User: The target is a bacterial DNA binding domain-containing protein of the excisionase family.

Target sequence: MEQYTVEQAAAVLGLHVKTVRNYVRDGRLPAVRVGKRYRIAKDDLAALAGMPPDEAIAPRRAEVSCIVQVDGLSRPELDRVSTMVLGALSGRPSGLRVEFVYDEERAHLKIIVLGGLEESAQVLRVIDALVKE

Starting binder: DRPIDNRKEIIEFAIEILDRLVKIIGDKEVARRFERLKEEYKKAKTLKEFRKVFDEMWALMKEAMKIEKELKARNQ

Folding the sequences together gives this model.
């Protein structure tokens, strides 16, 4: 399956790059962020090319509602996890809501994540990296 | 080696976070400490050295986040 950059997708569609970026931003064109670049699947690009530009079809939305439970965390480990998760959200406009619920007696941490798919995936990767230690 | 690889992964997340924070807060001392820690990361070879780098980056990140919070409060 071929993947396209935003620039390549614009060339295929005969559109300005800015227009394609707006489609990605607005959710009209699904894209996966790989490093600093978006990658667009061939099937998603073909689907966009076959649609009426202004009509009936609402932009596709994907939202995450998840709870990550981590057992056996000491207070210093909790502080490290919460700091890294909150840091991952710092300095960007984000609609992601993250809440921490810690049961000190049982050493259970619940991390409640609500929001966009890309941002949630980044938070989950940070959690995964920290708990593998 | 799995423990070293895992530590590098965590440090690279910390670097990504600090790169954004340093640009936002504009604090020259934090920026200088961040650049020094990035050089220490490049030179690190042992698990102990990677642990030290991460601990220092984590502490710097806490400081940078505190500064960011203070800046947001002033802009309200």
């Amino acid at each position: 399956m071929e993947q396209y950059t935003v620039e390549q997708a614009a060339a295929v569609l005969g559109l300005h790059v800015k227009t394609v970026r707006n489609y990605v931003r607005d959710g009209r064109l699904p894209a996966v962020r790989v490093g600093k670049r978006y990658r667009i699947a061939k099937d998603d690009l073909a689907a966009l090319a076959g649609m009426p530009p202004d009509e009936a079809i609402a932009p596709r939305r994907a939202e995450v509602s998840c709870i990550v439970q981590v057992d056996g965390l000491s207070r210093p480990e909790l502080d490290r996890v919460s700091t890294m998760v909150l840091g991952a959200l710092s300095g960007r406009p984000s609609g992601l809501r993250v809440e921490f619920v810690y049961d000190e007696e049982r050493a259970h941490l619940k991390i409640i994540v609500l929001g966009g798919l890309e941002e949630s995936a980044q938070v989950l990767r940070v959690i995964d990296a920290l708990v593998k230690e | 080696d799995r423990p070293i690889d895992n530590r590098k992964e965590i440090i690279e997340f910390a670097i990504e976070i600090l790169d954004r924070l340093v640009k936002i807060i504009g604090d020259k001392e934090v920026a200088r400490r961040f650049e020094r820690l990035k050089e220490e990361y490049k030179k690190a070879k042992t698990l102990k050295e990677f642990r030290k780098v991460f601990d220092e980056m984590w502490a710097l990140m806490k400081e940078a986040m505190k500064i960011e919070k203070e800046l947001k409060a002033r802009n309200q």

Model: All structures here, and all verdicts on whether binding rises, falls or holds, are computed rather than measured.

User: What does arginine in place of the binder's Lys62 do?

Model: It is predicted to be tolerated, without gain. Lys62, on helix 3, forms a salt bridge with the target's Asp79 and rests against Thr83. Arginine keeps only the Thr83 contact, which suggests the bridge is dispensable. The starting design remains the template, the best binder so far, on which each step builds.

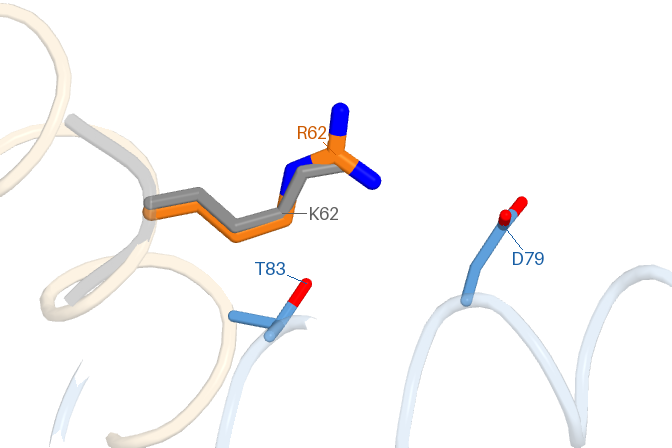
Arginine (orange) in place of Lys62 (gray), with the target's Asp79 and Thr83 in blue. Dashes in these pictures mark polar contacts in a single prediction; a bond that most other predictions lack is treated as absent in the text.

User: And tyrosine in place of Phe13?

Model: The modelled interface improves, and this becomes the template. Both rings reach from helix 1 to the target's Arg125, Val126 and Ala129, so the contacts do not explain the benefit of the added hydroxyl.

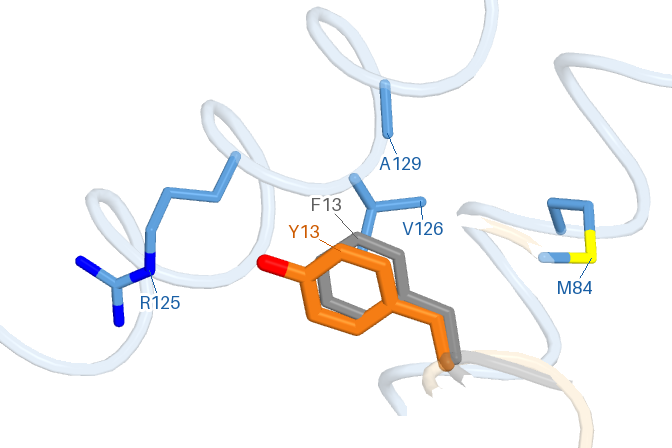
Tyrosine in place of Phe13, with the target's Arg125, Val126 and Ala129.

User: What about tyrosine in place of Arg20?

Model: This is expected to be a far weaker binder. Arg20, on helix 1, hydrogen-bonds to the target's backbone at Gly87, Ala88 and Ser90, where a helix gives way to a loop. The variant cannot be placed reliably, but a rigid ring with one hydroxyl probably cannot reproduce those bonds.

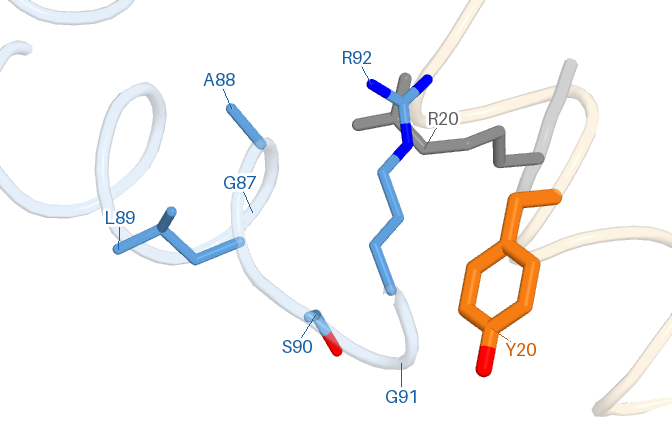
Tyrosine in place of Arg20, beside target residues Gly87 to Arg92.

User: How does arginine in place of Met65 fare?

Model: It is predicted to be severely damaging. Met65, on helix 3, lies against the target's Leu86 and Gly87. No trustworthy complex emerges with arginine, whose charge presumably suits this nonpolar patch poorly.

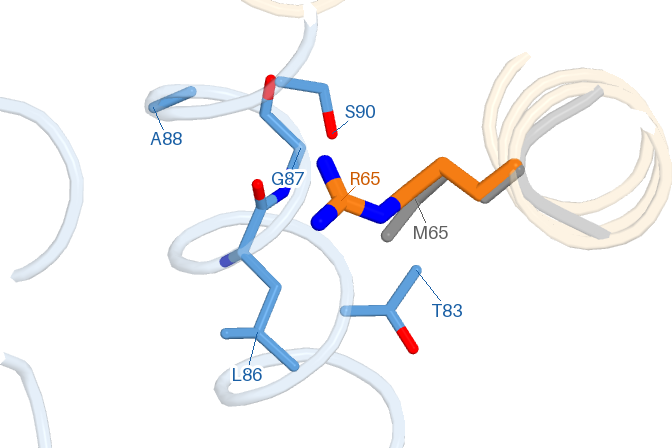
Arginine in place of Met65, laid onto the template's pose near the target's Leu86 and Gly87.

User: Suppose there is lysine in place of Arg20.

Model: The modelled interface deteriorates sharply, leaving the binder's position uncertain. Lysine retains the charge, so what likely matters is arginine's flat guanidinium group, which can donate hydrogen bonds to several of the target's backbone carbonyls at once.

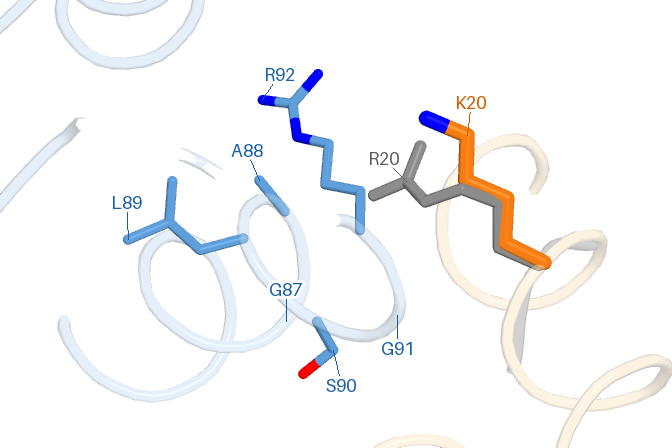
Lysine in place of Arg20, beside target residues Gly87 to Arg92.

User: What happens with tryptophan in place of Ala14?

Model: A much weaker binder is expected. Ala14, on helix 1, only grazes the target's Met84. A bulky indole may not fit there, though no dependable model of the complex confirms this.

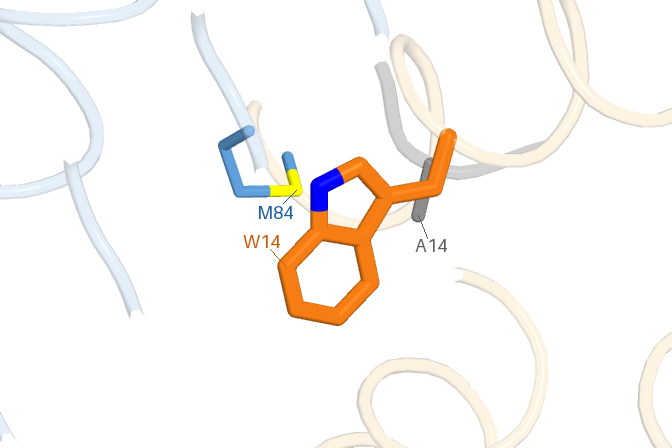
Tryptophan in place of Ala14, overlaid on the template's pose by the target's Met84.

User: And glycine in place of Arg7?

Model: This step is predicted to be highly damaging. Arg7, on helix 1, forms a salt bridge with the target's Glu133, despite the like charge of Arg80 nearby. The variant's placement is unclear, but glycine cannot make that bridge and may also loosen the helix.

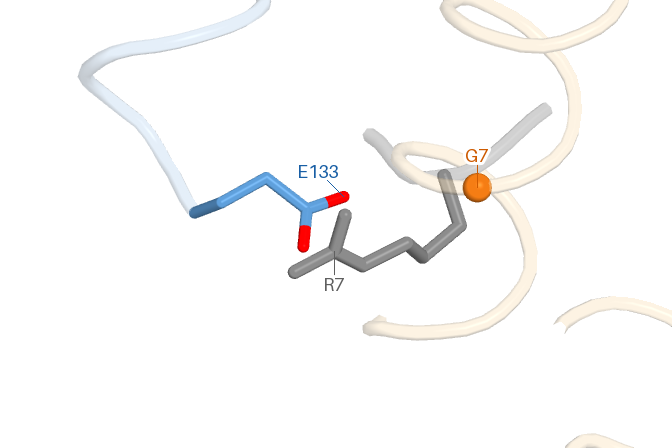
Glycine in place of Arg7, with the target's Glu133.

User: What about lysine in place of Ala14?

Model: The modelled interface deteriorates greatly, with no convincing arrangement of the pair. Since lysine and tryptophan are chemically so different, the space near the target's Met84 seems to call for a small residue.

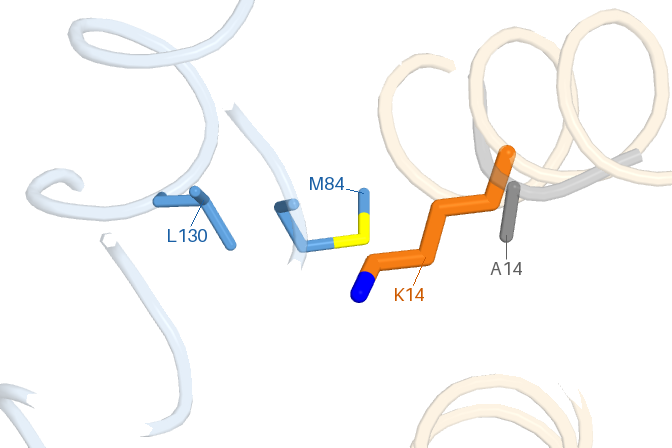
Lysine in place of Ala14, overlaid on the template's pose near the target's Met84 and Leu130.

User: How about glutamine in place of Met61?

Model: That is expected to be a weaker binder. Met61, on helix 3, makes a hydrophobic contact with the target's Met84. Glutamine's contacts are uncertain, but as it is similar in size, polarity is the likely problem.

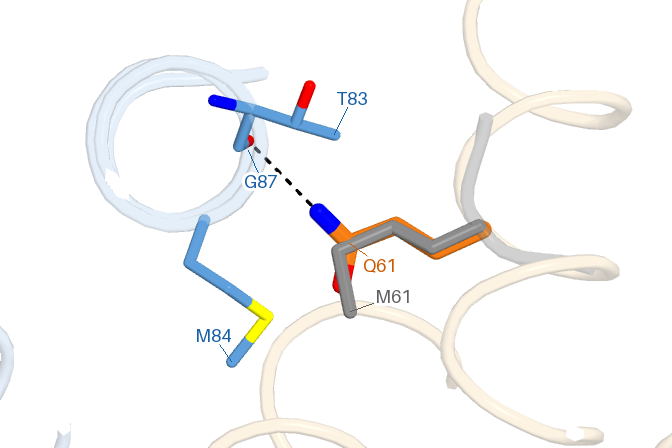
Glutamine in place of Met61, with the target's Thr83, Met84 and Gly87.

User: What does glutamate in place of Phe54 do?

Model: It is predicted to be tolerated, and the template stays as it is. Phe54, on helix 3, leans on the target's Arg80 and Met84. Glutamate trades that packing for a salt bridge with Arg80, apparently an even exchange.

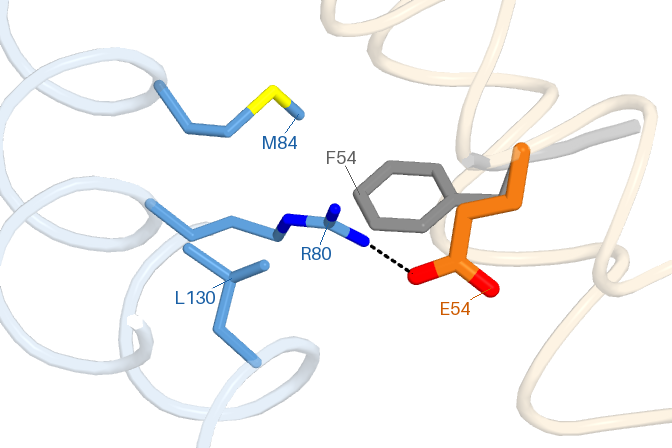
Glutamate in place of Phe54, with the target's Arg80, Met84 and Leu130.

User: And glutamine in place of Ile17?

Model: The prediction is for a far weaker binder. Ile17, on helix 1, covers the target's Met84, Gly87 and Ala88. The variant finds no reliable placement, plausibly because this surface of methionine and small residues gives a polar amide little in return for shedding water.

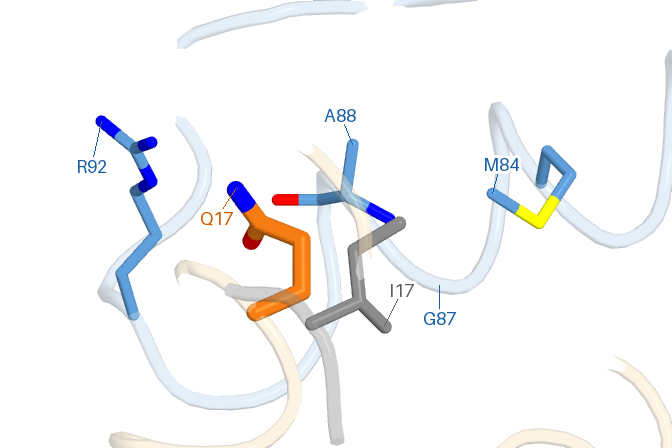
Glutamine in place of Ile17, with the target's Met84, Gly87 and Ala88.

User: What follows from glycine in place of Lys62?

Model: The substitution is predicted to be very damaging, and the binding geometry becomes doubtful. Arginine gives up the bridge to the target's Asp79 harmlessly, so the likelier causes are lost packing on the target's Thr83 or a less stable helix 3.

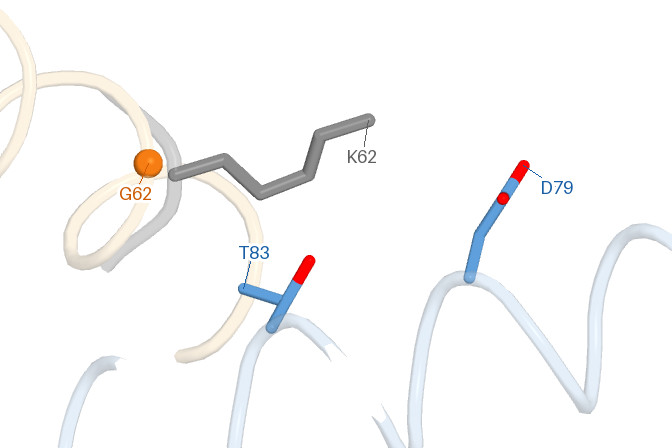
Glycine in place of Lys62, with the target's Asp79 and Thr83.

User: What about glutamate in place of Trp58?

Model: This is expected to be a far stronger binder, and it becomes the template. Trp58, on helix 3, spreads over the target's Asp79, Arg80, Thr83 and Met84. Glutamate packs only against Arg80 but also forms a salt bridge with it, which seems to outweigh the like charge of Asp79 close by. Removing the indole may also let other binder residues settle in: Ala14 now meets the target's Met84, Arg20 its Gly91 and Met61 its Thr83.

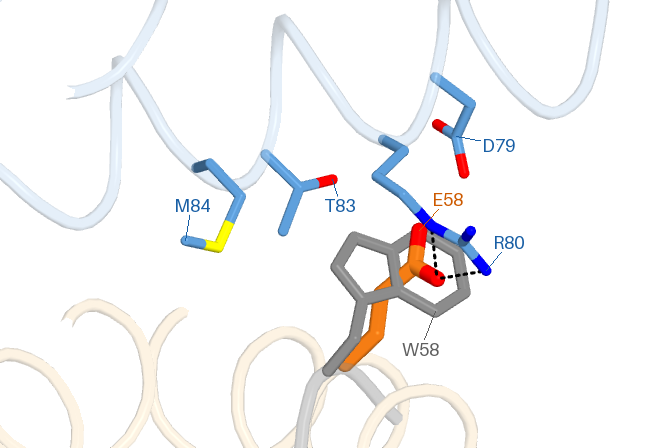
Glutamate in place of Trp58, with the target's Asp79, Arg80, Thr83 and Met84.

User: And phenylalanine in place of Tyr13?

Model: The modelled interface holds steady, so the template keeps tyrosine. The ring still touches the target's Arg125, Val126 and Ala129, although the binder's Ala14 loses its packing on the target's Met84. The hydroxyl's earlier advantage does not show here, and the contacts do not say why.

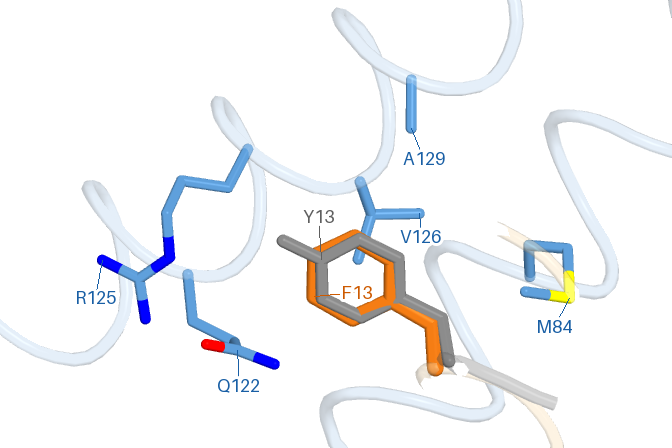
Phenylalanine in place of Tyr13, with the target's Arg125, Val126 and Ala129.

User: How does isoleucine in place of Met61 fare?

Model: It is predicted to be advantageous and joins the template. Methionine touches the target's Thr83 and Met84, isoleucine only Thr83. The binder's Met65 shifts from the target's Gly87 to Thr83, while Ala14 and Arg20 lose their packing on the target's Met84 and Gly91, respectively. These changes do not readily explain the gain. Isoleucine, unlike glutamine, keeps the site hydrophobic, and being less flexible than methionine may help.

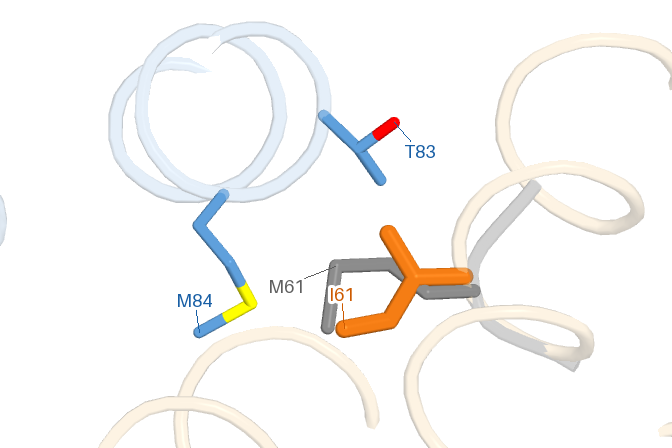
Isoleucine in place of Met61, with the target's Thr83 and Met84.

User: What does leucine in place of Ile10 do?

Model: Binding is expected to be about the same, and the template is unchanged. Either isomer reaches from helix 1 to the target's Ala129 and Leu130, so branching appears to matter little.

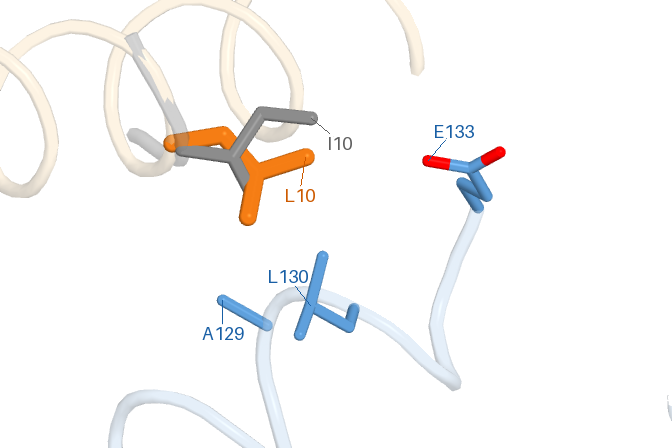
Leucine in place of Ile10, with the target's Ala129, Leu130 and Glu133.

User: And isoleucine in place of Tyr13?

Model: This step is predicted to be tolerated but is not carried forward. In this template both residues contact the target's Arg125 and Val126. The binder gains a salt bridge from Glu16 to the target's Arg125 and packing from Ile61 to its Met84, while the bridge from Lys62 to its Asp79 disappears. A ring seems optional, though these shifts may compensate for its loss.

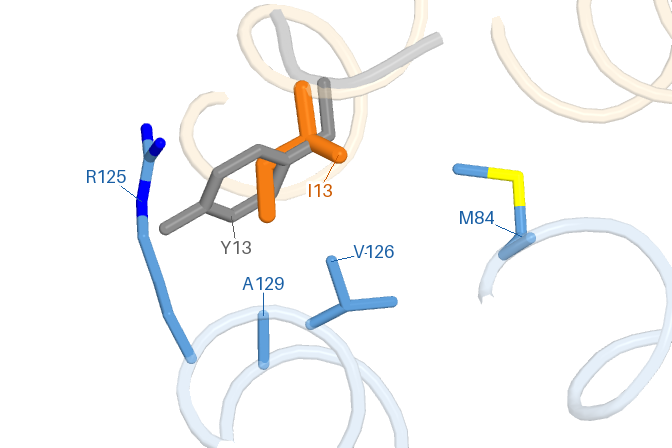
Isoleucine in place of Tyr13, with the target's Met84, Arg125, Val126 and Ala129.

User: What about tyrosine in place of Glu68?

Model: The modelled interface neither improves nor deteriorates, so the template stands. Glu68, on helix 3, scarcely reaches the target's loop at Ser90 and Gly91, whereas tyrosine lies against both. The binder's Met65 also moves from the target's Thr83 back to Gly87. Covering more of this loop apparently adds little.

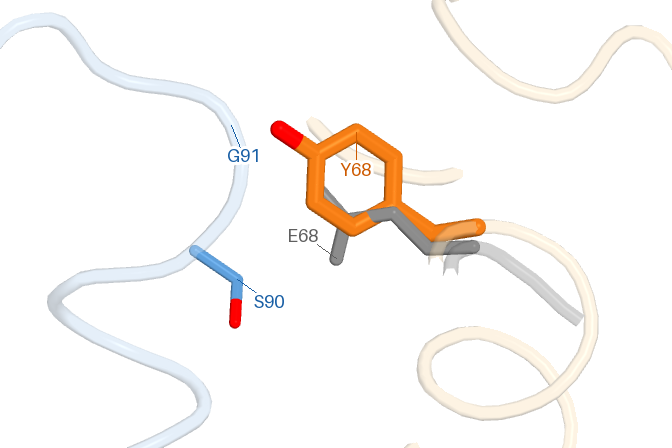
Tyrosine in place of Glu68, with the target's Ser90 and Gly91.

User: Which design is best overall?

Model: It is the one with tyrosine in place of Phe13, glutamate in place of Trp58 and isoleucine in place of Met61. Its interface is modelled with confidence, and it is expected to be a far stronger binder than the starting design.

Its sequence: DRPIDNRKEIIEYAIEILDRLVKIIGDKEVARRFERLKEEYKKAKTLKEFRKVFDEMEALIKEAMKIEKELKARNQ

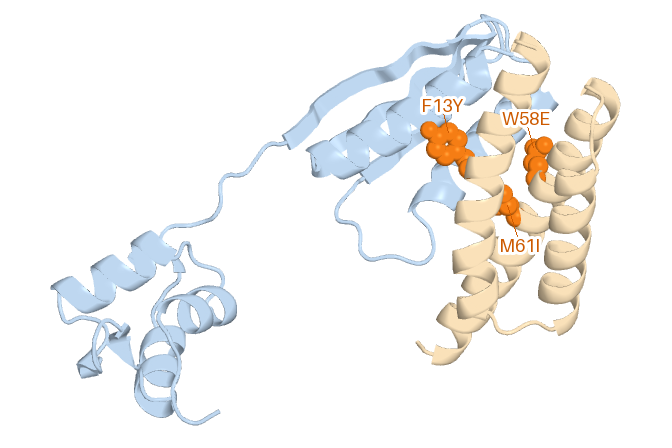
The final complex, with the target pale blue, the binder pale orange and the substituted side chains as orange spheres.

User: What does this target want from a binder?

Model: On the binder's helix 1, the predictions favor Arg20 for the target's backbone at Gly87, Ala88 and Ser90, and Arg7 for its Glu133. They also favor a small residue at 14 and hydrophobic ones at 10, 13 and 17, with some freedom of shape at 10 and 13.

On helix 3, they favor glutamate over tryptophan at 58, joining Asp55 around the target's Arg80, while 54 accepts phenylalanine or glutamate. Nonpolar Ile61 and Met65, with lysine or arginine at 62, suit the target's surface around Thr83 and Leu86.

They argue against lysine or tyrosine at 20, large residues at 14, glutamine at 17 or 61, arginine at 65, and glycine at 7 or 62.